The starting design was a helical minibinder of 67 residues, and it had no reliably predicted way of sitting on its target, a bacterial DUF1877 domain-containing protein. All structures and binding changes described here were computed predictions, and none was measured.

Target sequence: MITDVFSAEPGQLPGYREAGFPDPTGFGFPTIRARGLDPAALAILDALLSQAAPAEALESAATSPTDAPDLYRAPVITMVSARTVQLLPAVDQNQLTVLADDWAEYDELGGKSPIALRAFLDQAQELFRSAAANDRIVCVWNCL

Starting binder: MSEFEKLFRRAYILVLMLSAANGKRIPEDVVREEFRRAIENGYEDILEDYSPQKLFKIAILIVRKQL

## Mutant 1: position 13

The first mutation changed isoleucine 13 to threonine in binder helix 1, where no contacts could be assigned to the old residue. Against the starting design, predicted binding was equivalent. The smaller, more polar side chain left the binder's placement just as uncertain, and the start remained the working design.

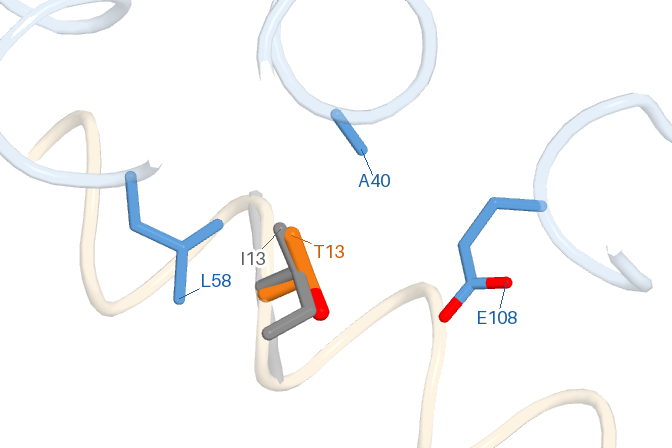
Isoleucine 13 to threonine, with the old binder laid onto the new pose, the old side chain gray, the new one orange, and target Ala40, Leu58 and Glu108 blue. Throughout, dashed lines are the polar contacts of just the one model drawn; some don't hold up in repeat predictions, and the text doesn't count them.

## Mutant 2: positions 10 and 64

This mutant combined arginine 10 to leucine in helix 1 with arginine 64 to phenylalanine in helix 4. Neither arginine had a dependable partner. Grafting the pair onto the working design loosened its predicted grip. Trading two positive charges for hydrophobic groups produced no settled pose that could explain the loss, and both mutations were dropped.

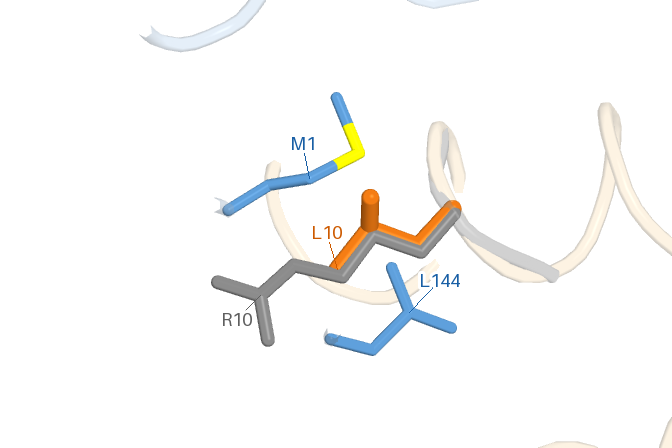
Arginine 10 to leucine with target Met1 and Leu144, the old binder overlaid on the new pose.

## Mutant 3: positions 10 and 56

Next came arginine 10 to tyrosine and, in helix 4, phenylalanine 56 to isoleucine, again with no known contacts for the old residues. Together they worsened modelled binding and were discarded. The placement stayed unresolved, and neither mutation could be blamed alone.

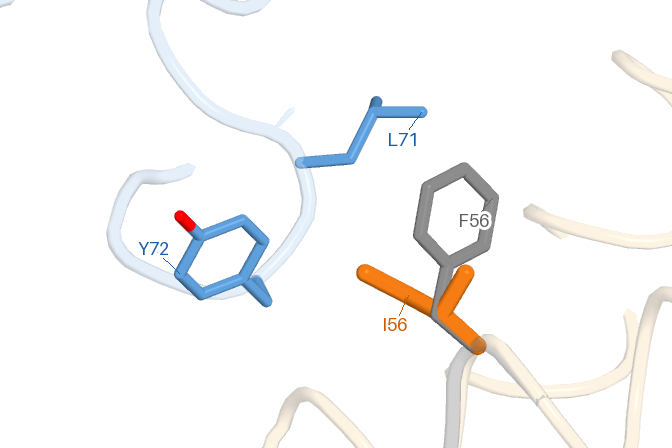
Phenylalanine 56 to isoleucine with target Leu71 and Tyr72, the old binder overlaid on the new pose.

## Mutant 4: position 17

The mutation was methionine 17 to isoleucine, at a helix 1 site with no established contacts. Compared with the working design, predicted binding was better. The binder now took a well-defined position, with its Ile17 against target Pro39 and Leu58. A branched, less flexible side chain probably fitted this hydrophobic patch better than methionine. This mutant became the working design.

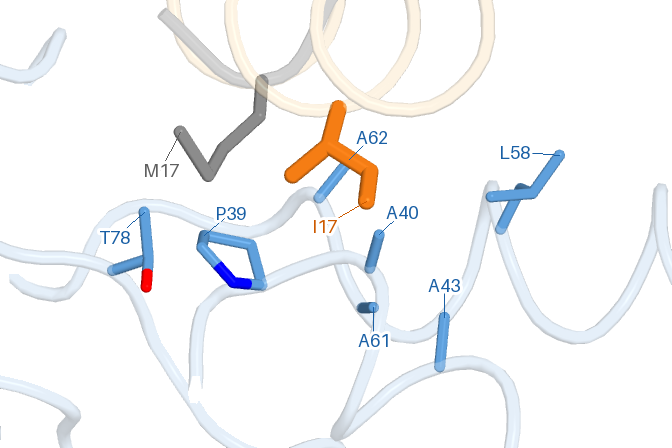
Methionine 17 to isoleucine among target residues including Pro39, Leu58 and Thr78.

## Mutant 5: position 10

Changing arginine 10 to aspartate reversed the charge of a residue that lay against target Asp107 and Glu108 and formed a salt bridge with Asp107. Grafted onto the working design, it greatly loosened the predicted grip. The binder lost its defined placement, plausibly because the two target carboxylates repelled the new one. Arginine was retained.

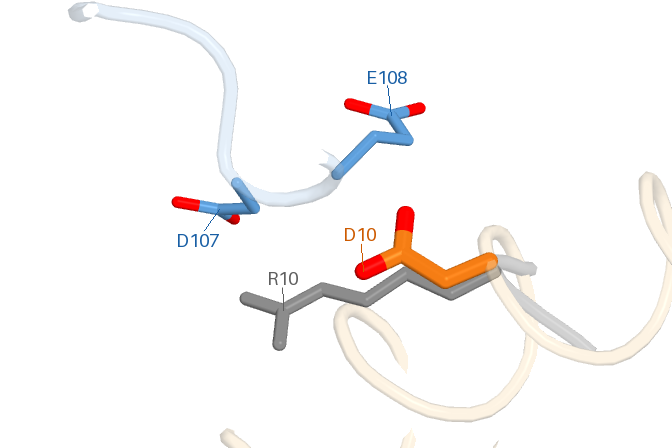
Arginine 10 to aspartate with target Asp107 and Glu108.

## Mutant 6: positions 16 and 63

Here leucine 16 to valine in helix 1 accompanied valine 63 to tyrosine in helix 4. The leucine had grazed target Leu58 and Ala62, while the valine rested on target Leu71. The pair tended to leave predicted binding alone and was not kept.

Binder Val16 only brushed Ala62, and Tyr63 still met Leu71. Binder Ile60 gained target Val76 and Leu144, and Arg64 hydrogen-bonded to the target's Tyr72 backbone. However, binder Arg10, Ile13 and Phe56 lost target Glu108, Ala40 and Leu144, respectively, so gains and losses may have cancelled.

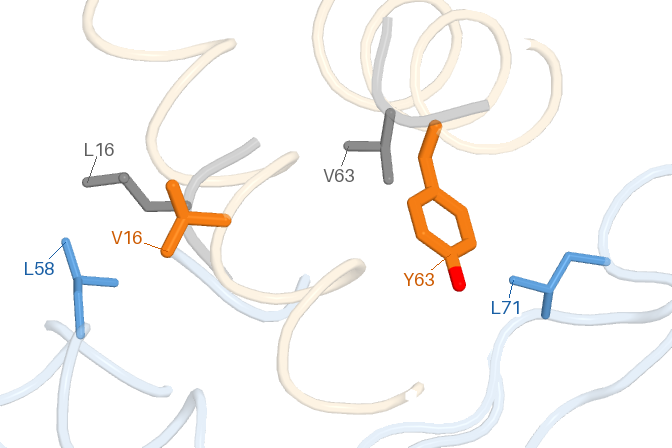
Valine 63 to tyrosine and leucine 16 to valine with target Leu58 and Leu71.

## Mutant 7: positions 53 and 56

Both mutations lay in helix 4: glutamine 53 to leucine and phenylalanine 56 to isoleucine. The glutamine had skimmed target Met1 and Leu144, whereas the phenylalanine nestled among target Met1, Asp38, Pro39, Val76, Asn142 and Leu144. Against the working design, predicted binding was far worse.

No dependable pose remained, and the pair was dropped. Isoleucine probably could not fill the space occupied by the aromatic ring. That would also fit mutant 3, although neither mutant isolated position 56.

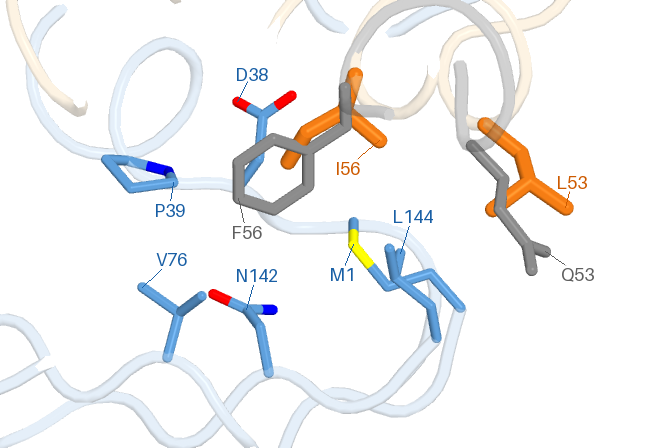
Phenylalanine 56 to isoleucine and glutamine 53 to leucine with target Met1, Asp38, Pro39, Val76, Asn142 and Leu144.

## Mutant 8: position 10

Mutating arginine 10 to glutamine removed the positive charge facing target Asp107 and Glu108. Adding this to the working design left its predicted grip about the same. Binder Gln10 touched Glu108 but made no salt bridge, and binder Arg64 exchanged its hydrogen bond to the target's Leu71 backbone for packing on that residue.

The salt bridge therefore seemed dispensable, suggesting that aspartate had suffered mainly from its negative charge. The working design stayed as it was.

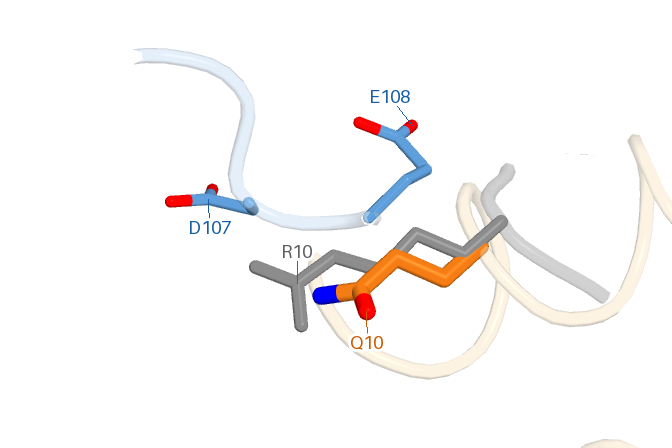
Arginine 10 to glutamine with target Asp107 and Glu108.

## Mutant 9: position 64

Binder Arg64, near the end of helix 4, hydrogen-bonded to the backbone of target Leu71 and leaned on Tyr72. Changing arginine 64 to methionine tended to leave computed binding alone. The methionine found no lasting partner, while binder Leu16 gained target Ala62 and binder Ile13 lost target Ala40. The arginine's hold on this target loop apparently contributed little, and the mutation was not carried forward.

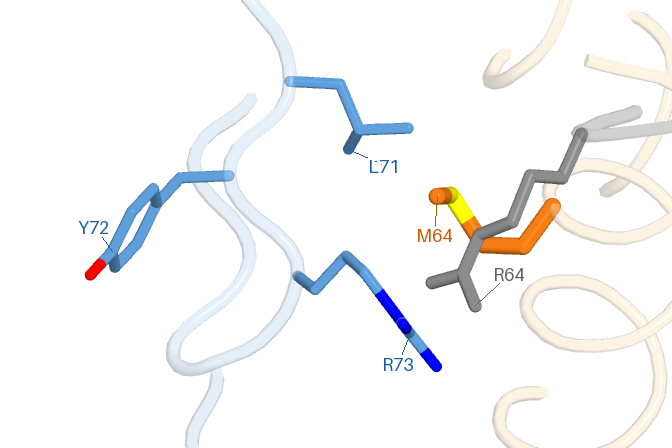
Arginine 64 to methionine with target Leu71, Tyr72 and Arg73.

## Mutant 10: positions 10 and 57

This mutant paired arginine 10 to histidine with lysine 57 to arginine. The old arginine engaged target Asp107 and Glu108, and the lysine, in helix 4, scarcely reached target Leu144. Relative to the working design, predicted binding was far better.

Binder His10 hydrogen-bonded to target Asp38 while staying against Glu108, and binder Arg57 settled onto Leu144. Binder Arg9 now formed salt bridges with target Asp107 and Glu108, and binder Lys6 met Asp107. The compact histidine may have added a polar anchor while letting its neighbours serve the acidic patch, but its share could not be separated from that of Arg57. Both mutations entered the working design.

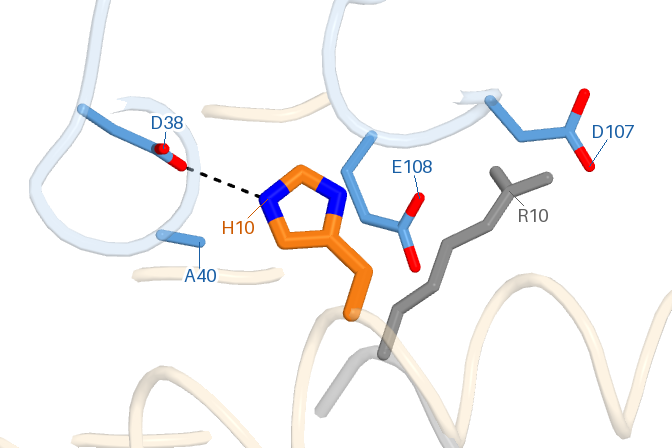
Arginine 10 to histidine with target Asp38, Ala40, Asp107 and Glu108.

## Mutant 11: positions 21 and 22

At the end of helix 1, alanine 21 to proline came with asparagine 22 to serine. The alanine had rested on target Pro69, and the asparagine had lightly touched target Ala68, Pro69 and Leu71. Grafting both onto the working design left its modelled grip essentially unchanged.

Binder Pro21 contacted Ala68 as well as Pro69, while Ser22 had no consistent partner. Proline often disrupts helices, but was perhaps tolerated this near the end. Neither mutation was kept.

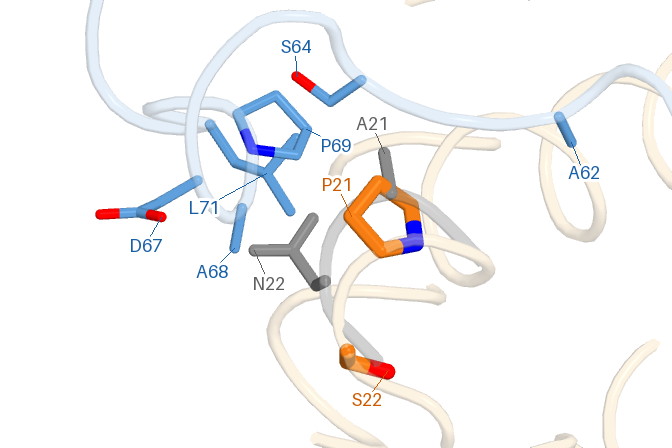
Alanine 21 to proline and asparagine 22 to serine with target residues including Ala68, Pro69 and Leu71.

## Mutant 12: position 50

In a binder loop, tyrosine 50 to arginine replaced a ring that lay on target Gly110. This tended to leave predicted binding where it was. The arginine lay against target Asp107 and hydrogen-bonded to its backbone, without forming a salt bridge. One peripheral contact seemed to substitute for another, and the working design kept tyrosine.

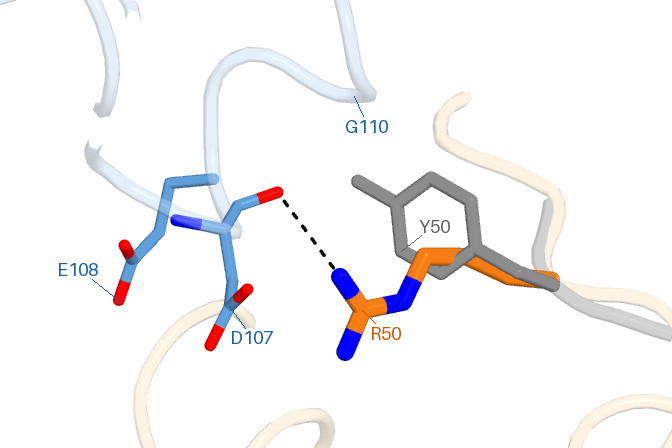
Tyrosine 50 to arginine with target Asp107, Glu108 and Gly110.

## Mutant 13: position 13

The mutation of isoleucine 13 to leucine reshaped a helix 1 side chain that touched target Ala40, Leu58 and Glu108. Against the working design, predicted binding was better.

Leucine kept Ala40 and exchanged the other partners for target Ile44, Pro54 and Ala55, although binder Arg9 lost its salt bridge to target Asp107. Branching farther from the backbone probably let it reach this nonpolar surface between target helices. Threonine's earlier lack of effect said little about that fit, since the binder then had no defined pose. Leu13 joined the working design.

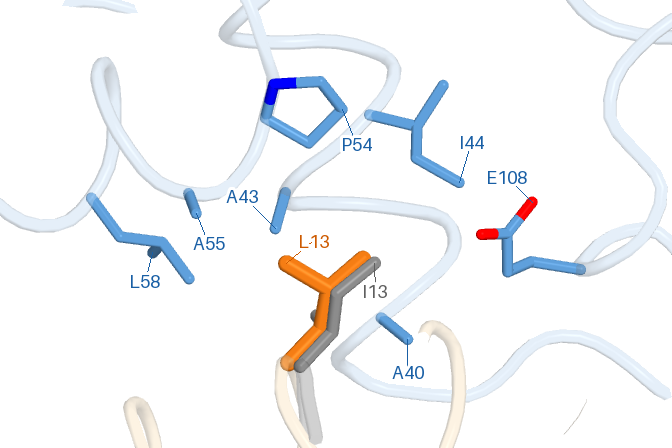
Isoleucine 13 to leucine among target residues including Ala40, Ile44, Pro54 and Ala55.

## Mutant 14: position 52

Near the start of helix 4, proline 52 to threonine altered a residue that only grazed target Met1. Grafting it onto the working design loosened the predicted grip.

The threonine made glancing contacts with target Met1, Gly36, Asp38 and Glu108. Binder Leu14 gained target Asp38, and binder Leu16 lost target Ala55. Proline's rigid backbone may have helped start the helix and position the binding face, a role needing little direct contact. It was retained.

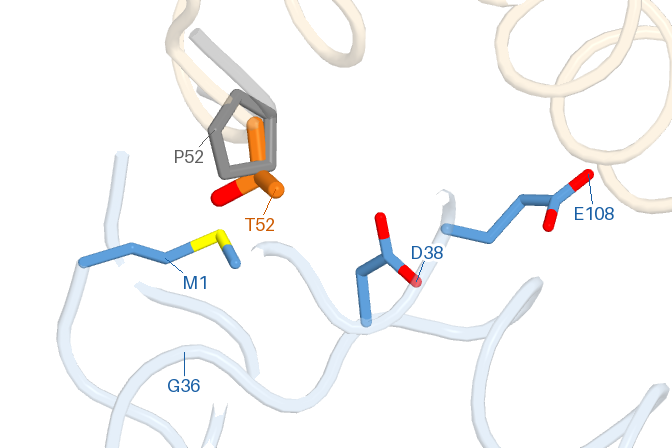
Proline 52 to threonine with target Met1, Gly36, Asp38 and Glu108.

## Mutant 15: position 60

Binder Ile60, in helix 4, sat against target Leu71. Shortening it, isoleucine 60 to valine, worsened computed binding. Valine only brushed target Leu71 and Leu144, which suggested that the missing carbon had been needed for close hydrophobic packing. The working design kept isoleucine.

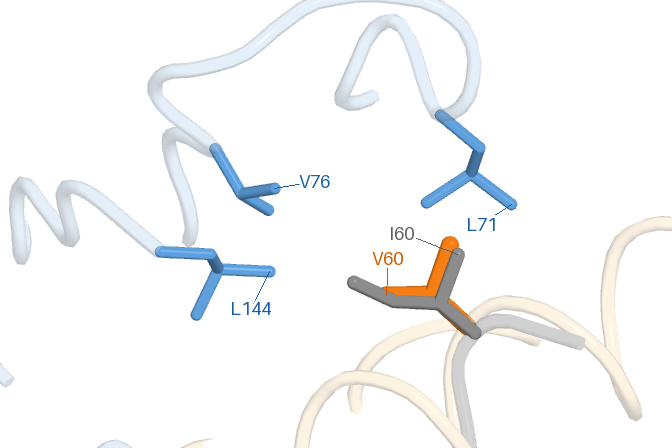
Isoleucine 60 to valine with target Leu71, Val76 and Leu144.

## Mutant 16: position 17

Changing isoleucine 17 to methionine restored the starting residue at a site that now touched target Pro39, Leu58 and Thr78. Compared with the working design, predicted binding was worse.

Methionine kept Pro39 and Leu58 but traded Thr78 for target Ala43. Binder Leu14 gained target Asp38, and binder Tyr50 lost target Gly110. Together with mutant 4, this suggested that isoleucine's shape mattered beyond its hydrophobicity, and the reversal was dropped.

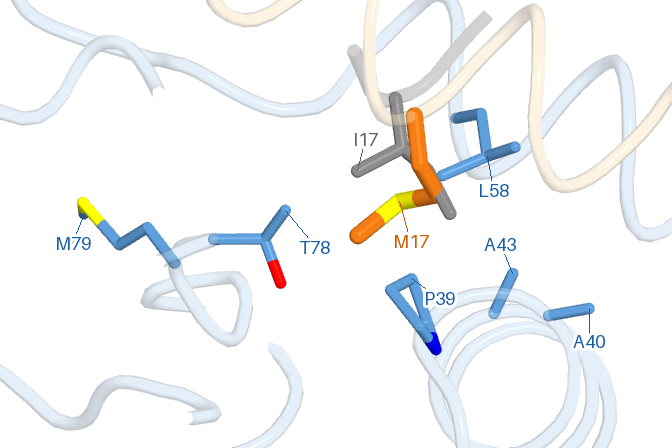
Isoleucine 17 to methionine among target residues including Pro39, Ala43, Leu58 and Thr78.

## The resulting design

The best design overall was mutant 13, predicted to bind far better than the start and with a well-defined interface. It carried arginine 10 to histidine, isoleucine 13 to leucine, methionine 17 to isoleucine and lysine 57 to arginine.

Final binder: MSEFEKLFRHAYLLVLILSAANGKRIPEDVVREEFRRAIENGYEDILEDYSPQKLFRIAILIVRKQL

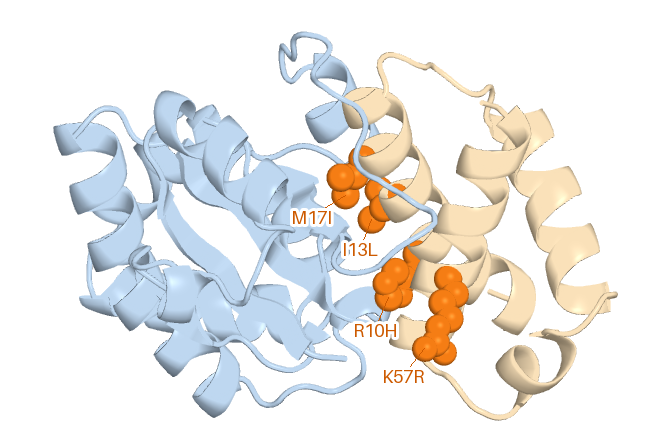
The whole final complex, with the target pale blue, the binder pale orange and the side chains that differ from the start as orange spheres.

The predictions favored a closely fitted hydrophobic face on binder helices 1 and 4, bordered by polar contacts. The clearest preferences were in helix 1: isoleucine at 17, against target Pro39, Leu58 and Thr78, and leucine at 13, against target Ala40, Ile44, Pro54 and Ala55. Histidine at 10, hydrogen-bonded to target Asp38, was favored jointly with arginine at 57, which in the final complex lay on target Leu144 and hydrogen-bonded to its backbone.

In helix 4, the predictions also favored keeping proline at 52, isoleucine at 60 against target Leu71, and probably the aromatic ring at 56, among target Met1, Pro39, Val76, Asn142 and Leu144. Binder positions 16, 21, 22, 50, 63 and 64 tolerated the substitutions tried. The changes to avoid, by these predictions, were a negative charge at 10, methionine at 17, threonine at 52, a shorter side chain at 60 and, on evidence from paired mutations only, loss of the ring at 56.